# Fitting a minibinder to pyridoxamine 5'-phosphate oxidase

The binder covers a surface of Saccharopolyspora pyridoxamine 5'-phosphate oxidase where strands and loops lie beside a helix, mixing hydrophobic side chains, charges and exposed backbone. All structures and outcomes here are computed predictions, with nothing measured.

Target: MDVAMSAAEREAFLAEPWIGVLAVHDSRGDRAPLQTPVWYDYQPGGDVAVITGQANLKTRFIRESGRFTLCAQDPASPPRYVSVEGPVVAIDEHVDSGVREAMARRYLEPADVEKYLESTRGMAVDYIVIRMRPEHWSATDYGKLG

Starting binder: DPKDEIFKFAKELIKALKEAQKQGEEKSKEIIDYYLKKAFEYAKKNGISRSFVFLIFFDIIDYVY

Predicted starting complex, target first:
């Protein structure tokens, strides 16, 4: 009895707007990986995109290591999760307004999107987009046990 | 719309963070904590979910951390 998700199942799962946990090697030495929750964008067959601050620790460590892991979970009973890791393939030093809008529409109800974008516009100029190519997956659906 | 105040707090948070940076002050975490507390208190009083508040402030916090 195999709880592993198929390729199609794990991609469909990751395409849903879970809060992801990003994990990256901590270059400061003798430390566990840095982990932070993130919004992310993903469509099946594509790359994982994260919009984040250009000067924070996760960005520094991502630049230094060139790869990260993203884990997303549905904690319902029975639980499901997807963990995926791979190389960074792009860092855009400026966030296109369309990218920021698409991310907001993914996580926010339509009625809230414009107000969110307006309220946060003052910080958007300091954001970057980091894109990772999915390379290694670990994806489990415990609902397959029953 | 009761949610308007949460967006107002988010905008005020960003302004406060920018002003602290302009003055060379390292107070980002204190400023974030102040506005998160205000937003959570307002949300509780007005039937706005904690999840909504976290979602709106999440990206701002992620920028700093």
């Amino acid at each position: 009895m195999d709880v592993a998700m198929s390729a199609a199942e794990r991609e469909a799962f990751l395409a849903e707007p879970w809060i992801g946990v990003l994990a990256v090697h901590d270059s400061r030495g003798d430390r566990a990986p840095l982990q932070t929750p993130v919004w992310y964008d993903y469509q099946p067959g594509g790359d994982v995109a994260v919009i984040t601050g250009q000067a924070n620790l996760k960005t520094r460590f991502i630049r230094e290591s060139g790869r990260f892991t993203l884990c997303a979970q549905d904690p319902a009973s029975p639980p499901r999760y997807v963990s995926v890791e791979g190389p960074v393939v792009a860092i855009d030093e400026h966030v296109d307004s369309g990218v920021r809008e698409a991310m907001a529409r993914r996580y926010l109800e339509p009625a809230d999107v414009e107000k969110y974008l307006e309220s946060t516009r003052g910080m958007a100029v300091d954001y970057i987009v980091i894109r990772m190519r999915p390379e290694h997956w670990s994806a489990t659906d415990y609902g397959k046990l029953g | 719309d009761p949610k308007d105040e949460i967006f107002k707090f988010a905008k005020e948070l960003i302004k406060a963070l920018k002003e602290a940076q302009k003055q060379g002050e390292e107070k980002s975490k204190e400023i974030i904590d102040y506005y998160l507390k205000k937003a959570f208190e307002y949300a509780k009083k007005n039937g706005i979910s904690r999840s909504f508040v976290f979602l709106i402030f999440f990206d701002i916090i992620d920028y700093v951390y």

The 65-residue binder meets the target with its first and third helices. Helix 1 follows the target from D112 to D126, while helix 3 reaches across to I19, P37 to W39, and the stretch from T52 to K58. Each candidate edits the running best and is compared with it.

## Candidate 1

K3E + F7V + I60T is predicted to be severely damaging, and the binder can no longer be placed reliably. Binder K3 had a salt bridge with target D112, which glutamate would repel. Binder F7 lay along target D112, K115, Y116 and S119, and binder I60 against target T120 and M123. Both replacements offer less hydrophobic surface.

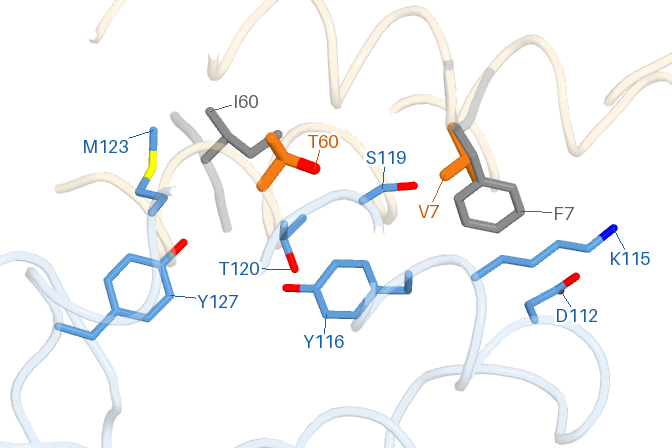
F7V and I60T overlaid on the earlier pose near target Y116, T120 and M123, with old side chains gray, new ones orange and target residues blue. These views use one predicted model apiece and draw its polar contacts as dashes; the text goes by what most predictions agree on, which may be fewer bonds.

## Candidate 2

F7Q + I60V + V64A is predicted to be highly damaging, again leaving the pose uncertain. Binder V64 only grazed target N56, so the likelier costs are trading an aromatic ring for an amide at 7 and shortening the side chain at 60.

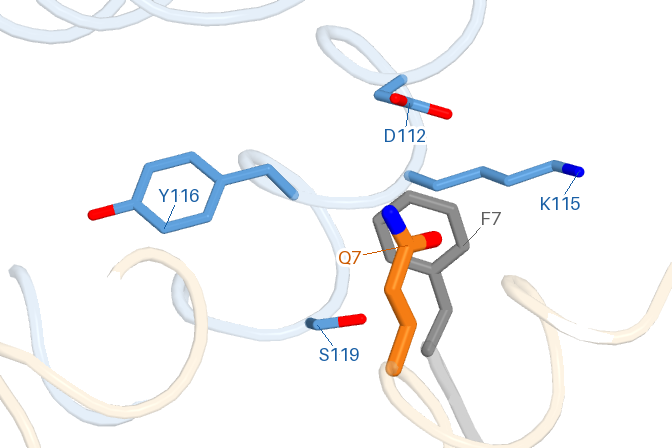
F7Q beside target D112, K115, Y116 and S119.

## Candidate 3

For F7Y + I60Q + D62Y, the prediction is severely damaging. Binder Y7 keeps much of the old contact, but Q60 leaves target T120 and M123. Binder Y62 merely brushes target P37, whereas aspartate bonded with target T52, N56 and K58. The starting design remains the running best.

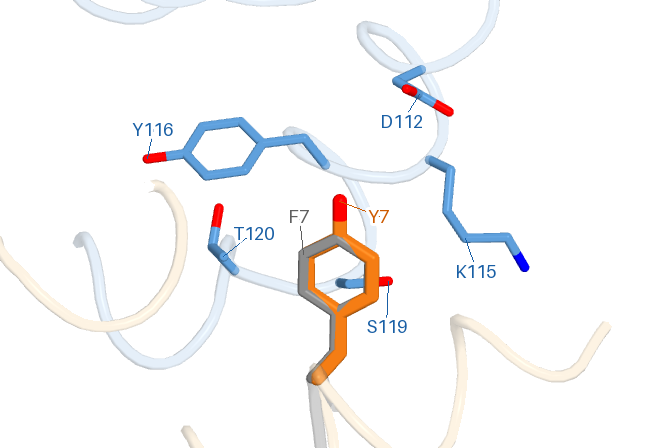
F7Y near target K115, Y116 and S119, with the old binder overlaid on the new pose.

## Candidate 4

S51Y + D59E + D62N is predicted to be advantageous. On helix 3, binder Y51 reaches target I19, where serine made no lasting contact. The longer E59 gives up hydrogen bonds to target Y116 and Y127 to lie against W39 and bond with its backbone.

Binder N62 swaps the salt bridge with target K58 for a hydrogen bond and adds one to the backbone of target I51. Unlike a carboxylate, an amide can donate as well as accept, which may suit this exposed strand. All three edits carry forward.

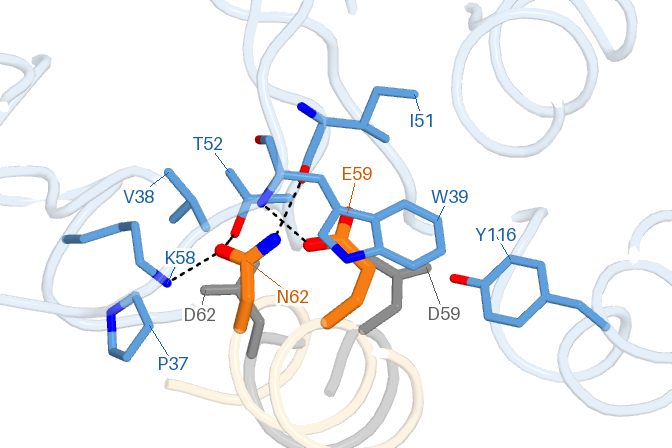
D62N and D59E among target V38, W39, I51, T52 and K58.

## Candidate 5

L55A + F58I + N62D is predicted to be damaging. Binder L55 spanned target I19, W39, Y107 and L108, but alanine reaches only W39. Binder D62 restores the salt bridge with target K58 and loses the bond to I51. These losses plausibly outweigh binder I58's added contact with target V38.

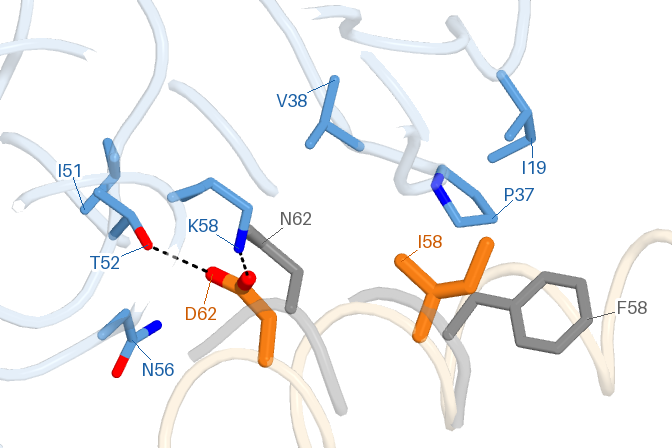
N62D and F58I near target P37, V38, I51, T52 and K58.

## Candidate 6

The combination F7Y + Y51R + Y65D is predicted to be damaging. Binder Y7 shifts from target D112 toward S119, and R51 abandons target I19, only skimming P17 and Y107. Binder D65 keeps its backbone bond to target K58, so suspicion falls more on the other two edits.

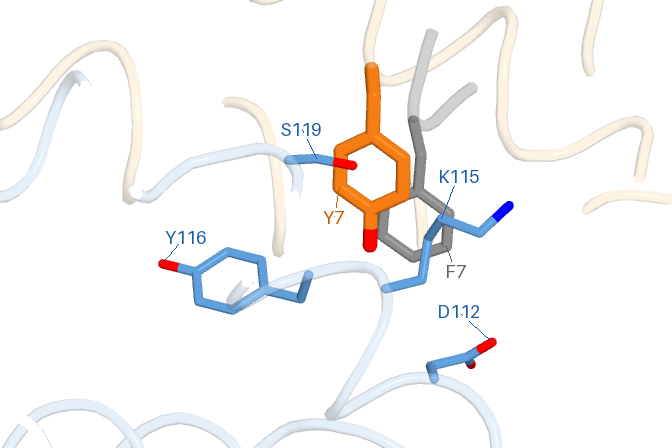
F7Y alongside target D112, K115, Y116 and S119.

## Candidate 7

P2K + I14V + K18N is predicted to be advantageous. Binder position 2 stays off the target, and V14 preserves isoleucine's contacts with target T120 and M123. Binder N18 keeps lysine's hydrogen bond to the backbone of target G122, adds one to that of A124, and nestles against M123 and A124. A short amide seems well matched to this loop, though its contribution is not isolated. This becomes the running best.

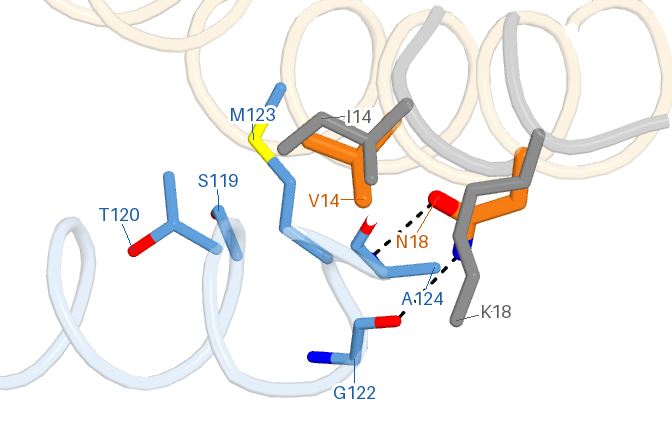
I14V and K18N beside target T120, G122, M123 and A124.

## Candidate 8

Y51I + I56M + V64L is predicted to be damaging. Binder L64 gains firmer contact with target V125, but I51 no longer reaches target I19, and M56 keeps target Y116 while losing L108. Neighboring binder L55 also slips off target Y107 and L108, suggesting a looser hydrophobic fit.

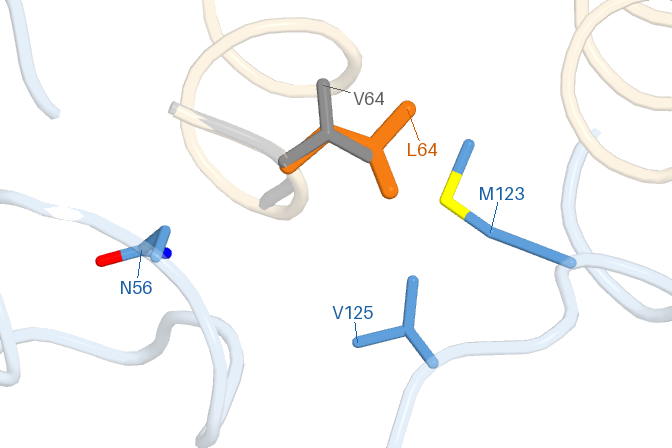
V64L near target N56, M123 and V125.

## Candidate 9

Although every edit is hydrophobic, F7L + L17F + I60F is predicted to be strongly damaging. Binder L7 loses target D112, F17 loses a faint contact with target M123, and F60 adds target Y116. The salt bridges from binder D4 and K11 to target K115 and E118 disappear, perhaps because the reshaped side chains displace helix 1.

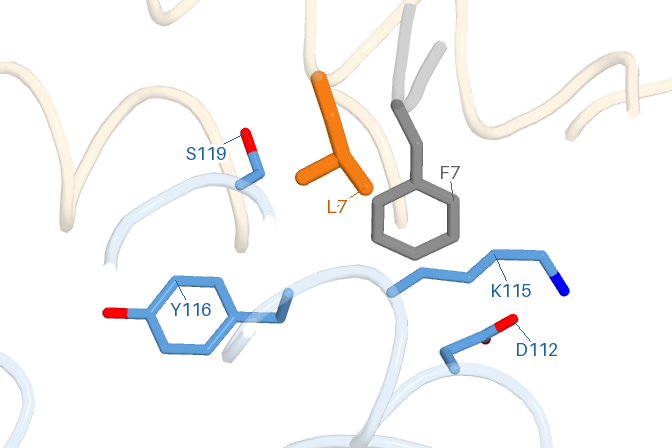
F7L against target D112, K115, Y116 and S119.

## Candidate 10

L55M + F58V + Y63V is predicted to be tolerated, with little overall change. Binder M55 keeps leucine's partners except target L108, and V58 adds target W39. Binder V63 loses tyrosine's hydrogen bonds to target R100 and Y116 but still touches I51, M123 and Y127. Gains and losses may cancel, and the running best stays.

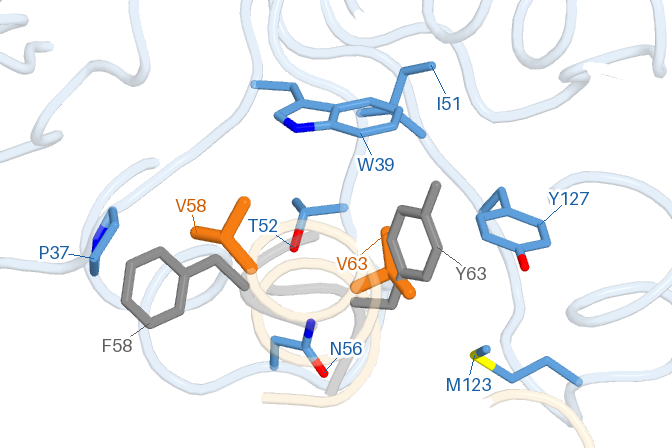
Y63V and F58V among target P37, W39, I51, M123 and Y127.

## Candidate 11

K45E + F58T + Y65L is predicted to be advantageous. Binder position 45, on helix 2, stays away from the target, and the terminal residue 65 remains marginal. The smaller T58 keeps target P37 and trades I19 for V38, while binder F54 settles onto target I19 and P37. Those F54 contacts also appear in candidates 5 and 10, so they cannot fully explain the gain. All three edits are kept.

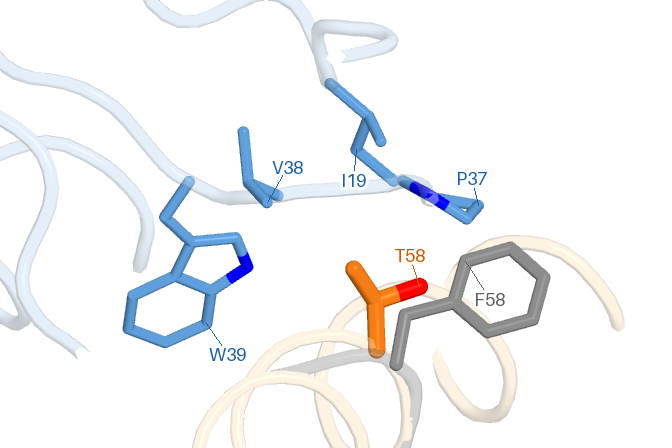
F58T near target I19, P37, V38 and W39.

## Candidate 12

F7Y + E59Y + I60N is predicted to be severely damaging, with no dependable binding pose. Besides altering binder F7, it removes the glutamate that bonded to the backbone of target W39 and puts a polar group where isoleucine met target T120 and M123. Any of these could contribute.

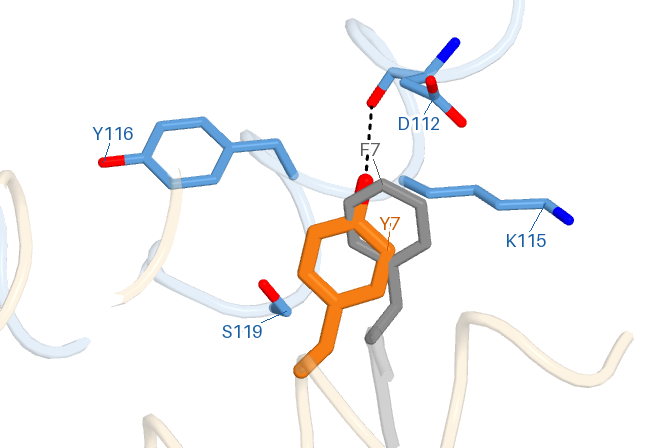
F7Y next to target D112, K115, Y116 and S119.

## Candidate 13

With F7R + L55I + L65K, the predicted effect is highly damaging, and the binder's placement is unresolved. Arginine at 7 would bring positive charge near target K115, as lysine at 65 would near target K58. Isoleucine branches closer to the backbone than leucine and may fit poorly by target W39.

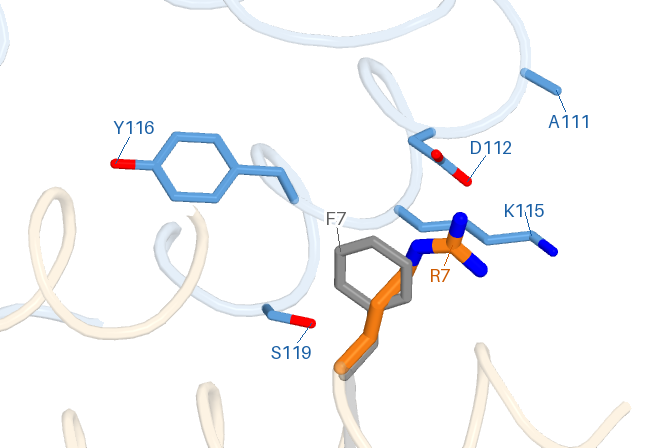
F7R overlaid on the earlier pose near target D112, K115 and Y116.

## Candidate 14

V14Y + Q21A + L55M is predicted to be damaging. Binder Y14 gains target V125 and a hydrogen bond to Y127, but binder N18 loses its bonds to the target's G122 and A124, possibly crowded out by the ring. Binder A21 drops only faint contacts, and M55 again misses target L108, as in the tolerated candidate 10.

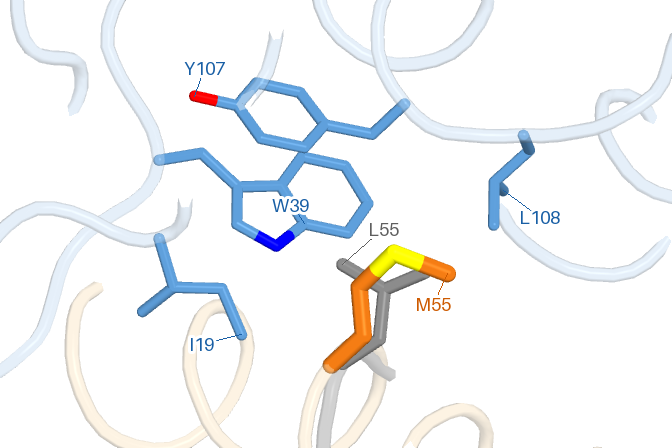
L55M among target I19, W39, Y107 and L108.

## Candidate 15

E25P + L55A + N62L is predicted to be severely damaging. Binder L62 touches target P37 but cannot make asparagine's side-chain bonds to I51, T52 and K58. Binder A55 again retains only target W39. Proline at 25 loses a slight contact with target L57 and may disturb helix 2.

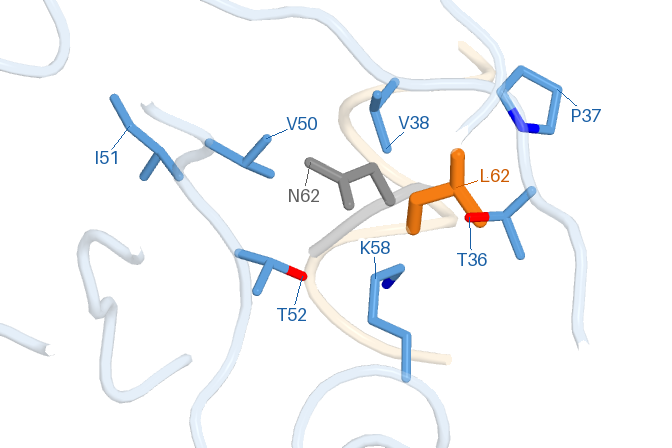
N62L near target P37, I51, T52 and K58.

## Candidate 16

L17E + Y51F + N62Y is predicted to be strongly damaging. Binder F51 still meets target I19, while E17 loses a light touch on target M123. Binder Y62 lies against target T36 and P37, giving up the bonds to I51 and T52, and neighboring Y63 loses its bonds to target G53, R100 and Y116. The site probably needs something smaller at 62.

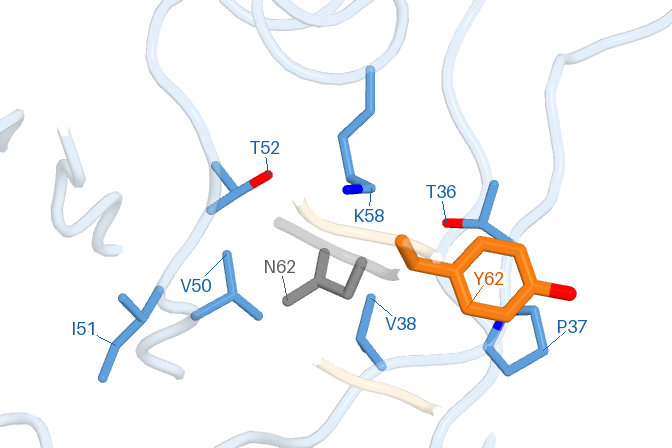
N62Y near target T36, P37, I51, T52 and K58.

## What this target wants

The best design overall is candidate 11, predicted to be far better than the start. It carries P2K + I14V + K18N + K45E + S51Y + F58T + D59E + D62N + Y65L.

Final binder: DKKDEIFKFAKELVKALNEAQKQGEEKSKEIIDYYLKKAFEYAKENGISRYFVFLIFTEIINYVL

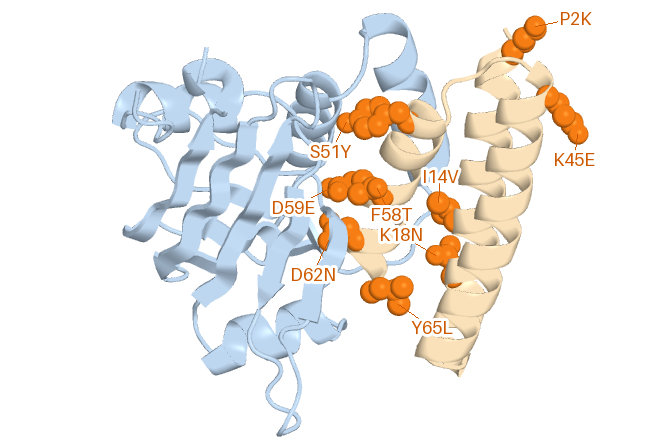
The final complex, with the target pale blue, the binder pale orange and side chains that differ from the start as orange spheres.

Since edits always come in groups, each preference is an inference. The predictions favor binder F7 along the target's D112 to Y116 stretch and I60 against target T120 and M123. Every candidate replacing either fares worse, though I60 never changes without F7. They also favor a long hydrophobic side chain at 55, leucine or possibly methionine, beside target W39, and tyrosine at 51 reaching target I19.

At exposed target backbone, the predictions favor hydrogen-bonding side chains: binder N18 at G122 and A124, E59 at W39, and N62 at I51. Binder D1, K3, D4 and K11 complement the charges on the target's helix. Smaller residues can serve at 14 and 58, and binder 63 appears to allow valine as well as tyrosine.

The modelled results argue against polar residues at 60, alanine at 55, a large ring at 14, and leucine or tyrosine at 62.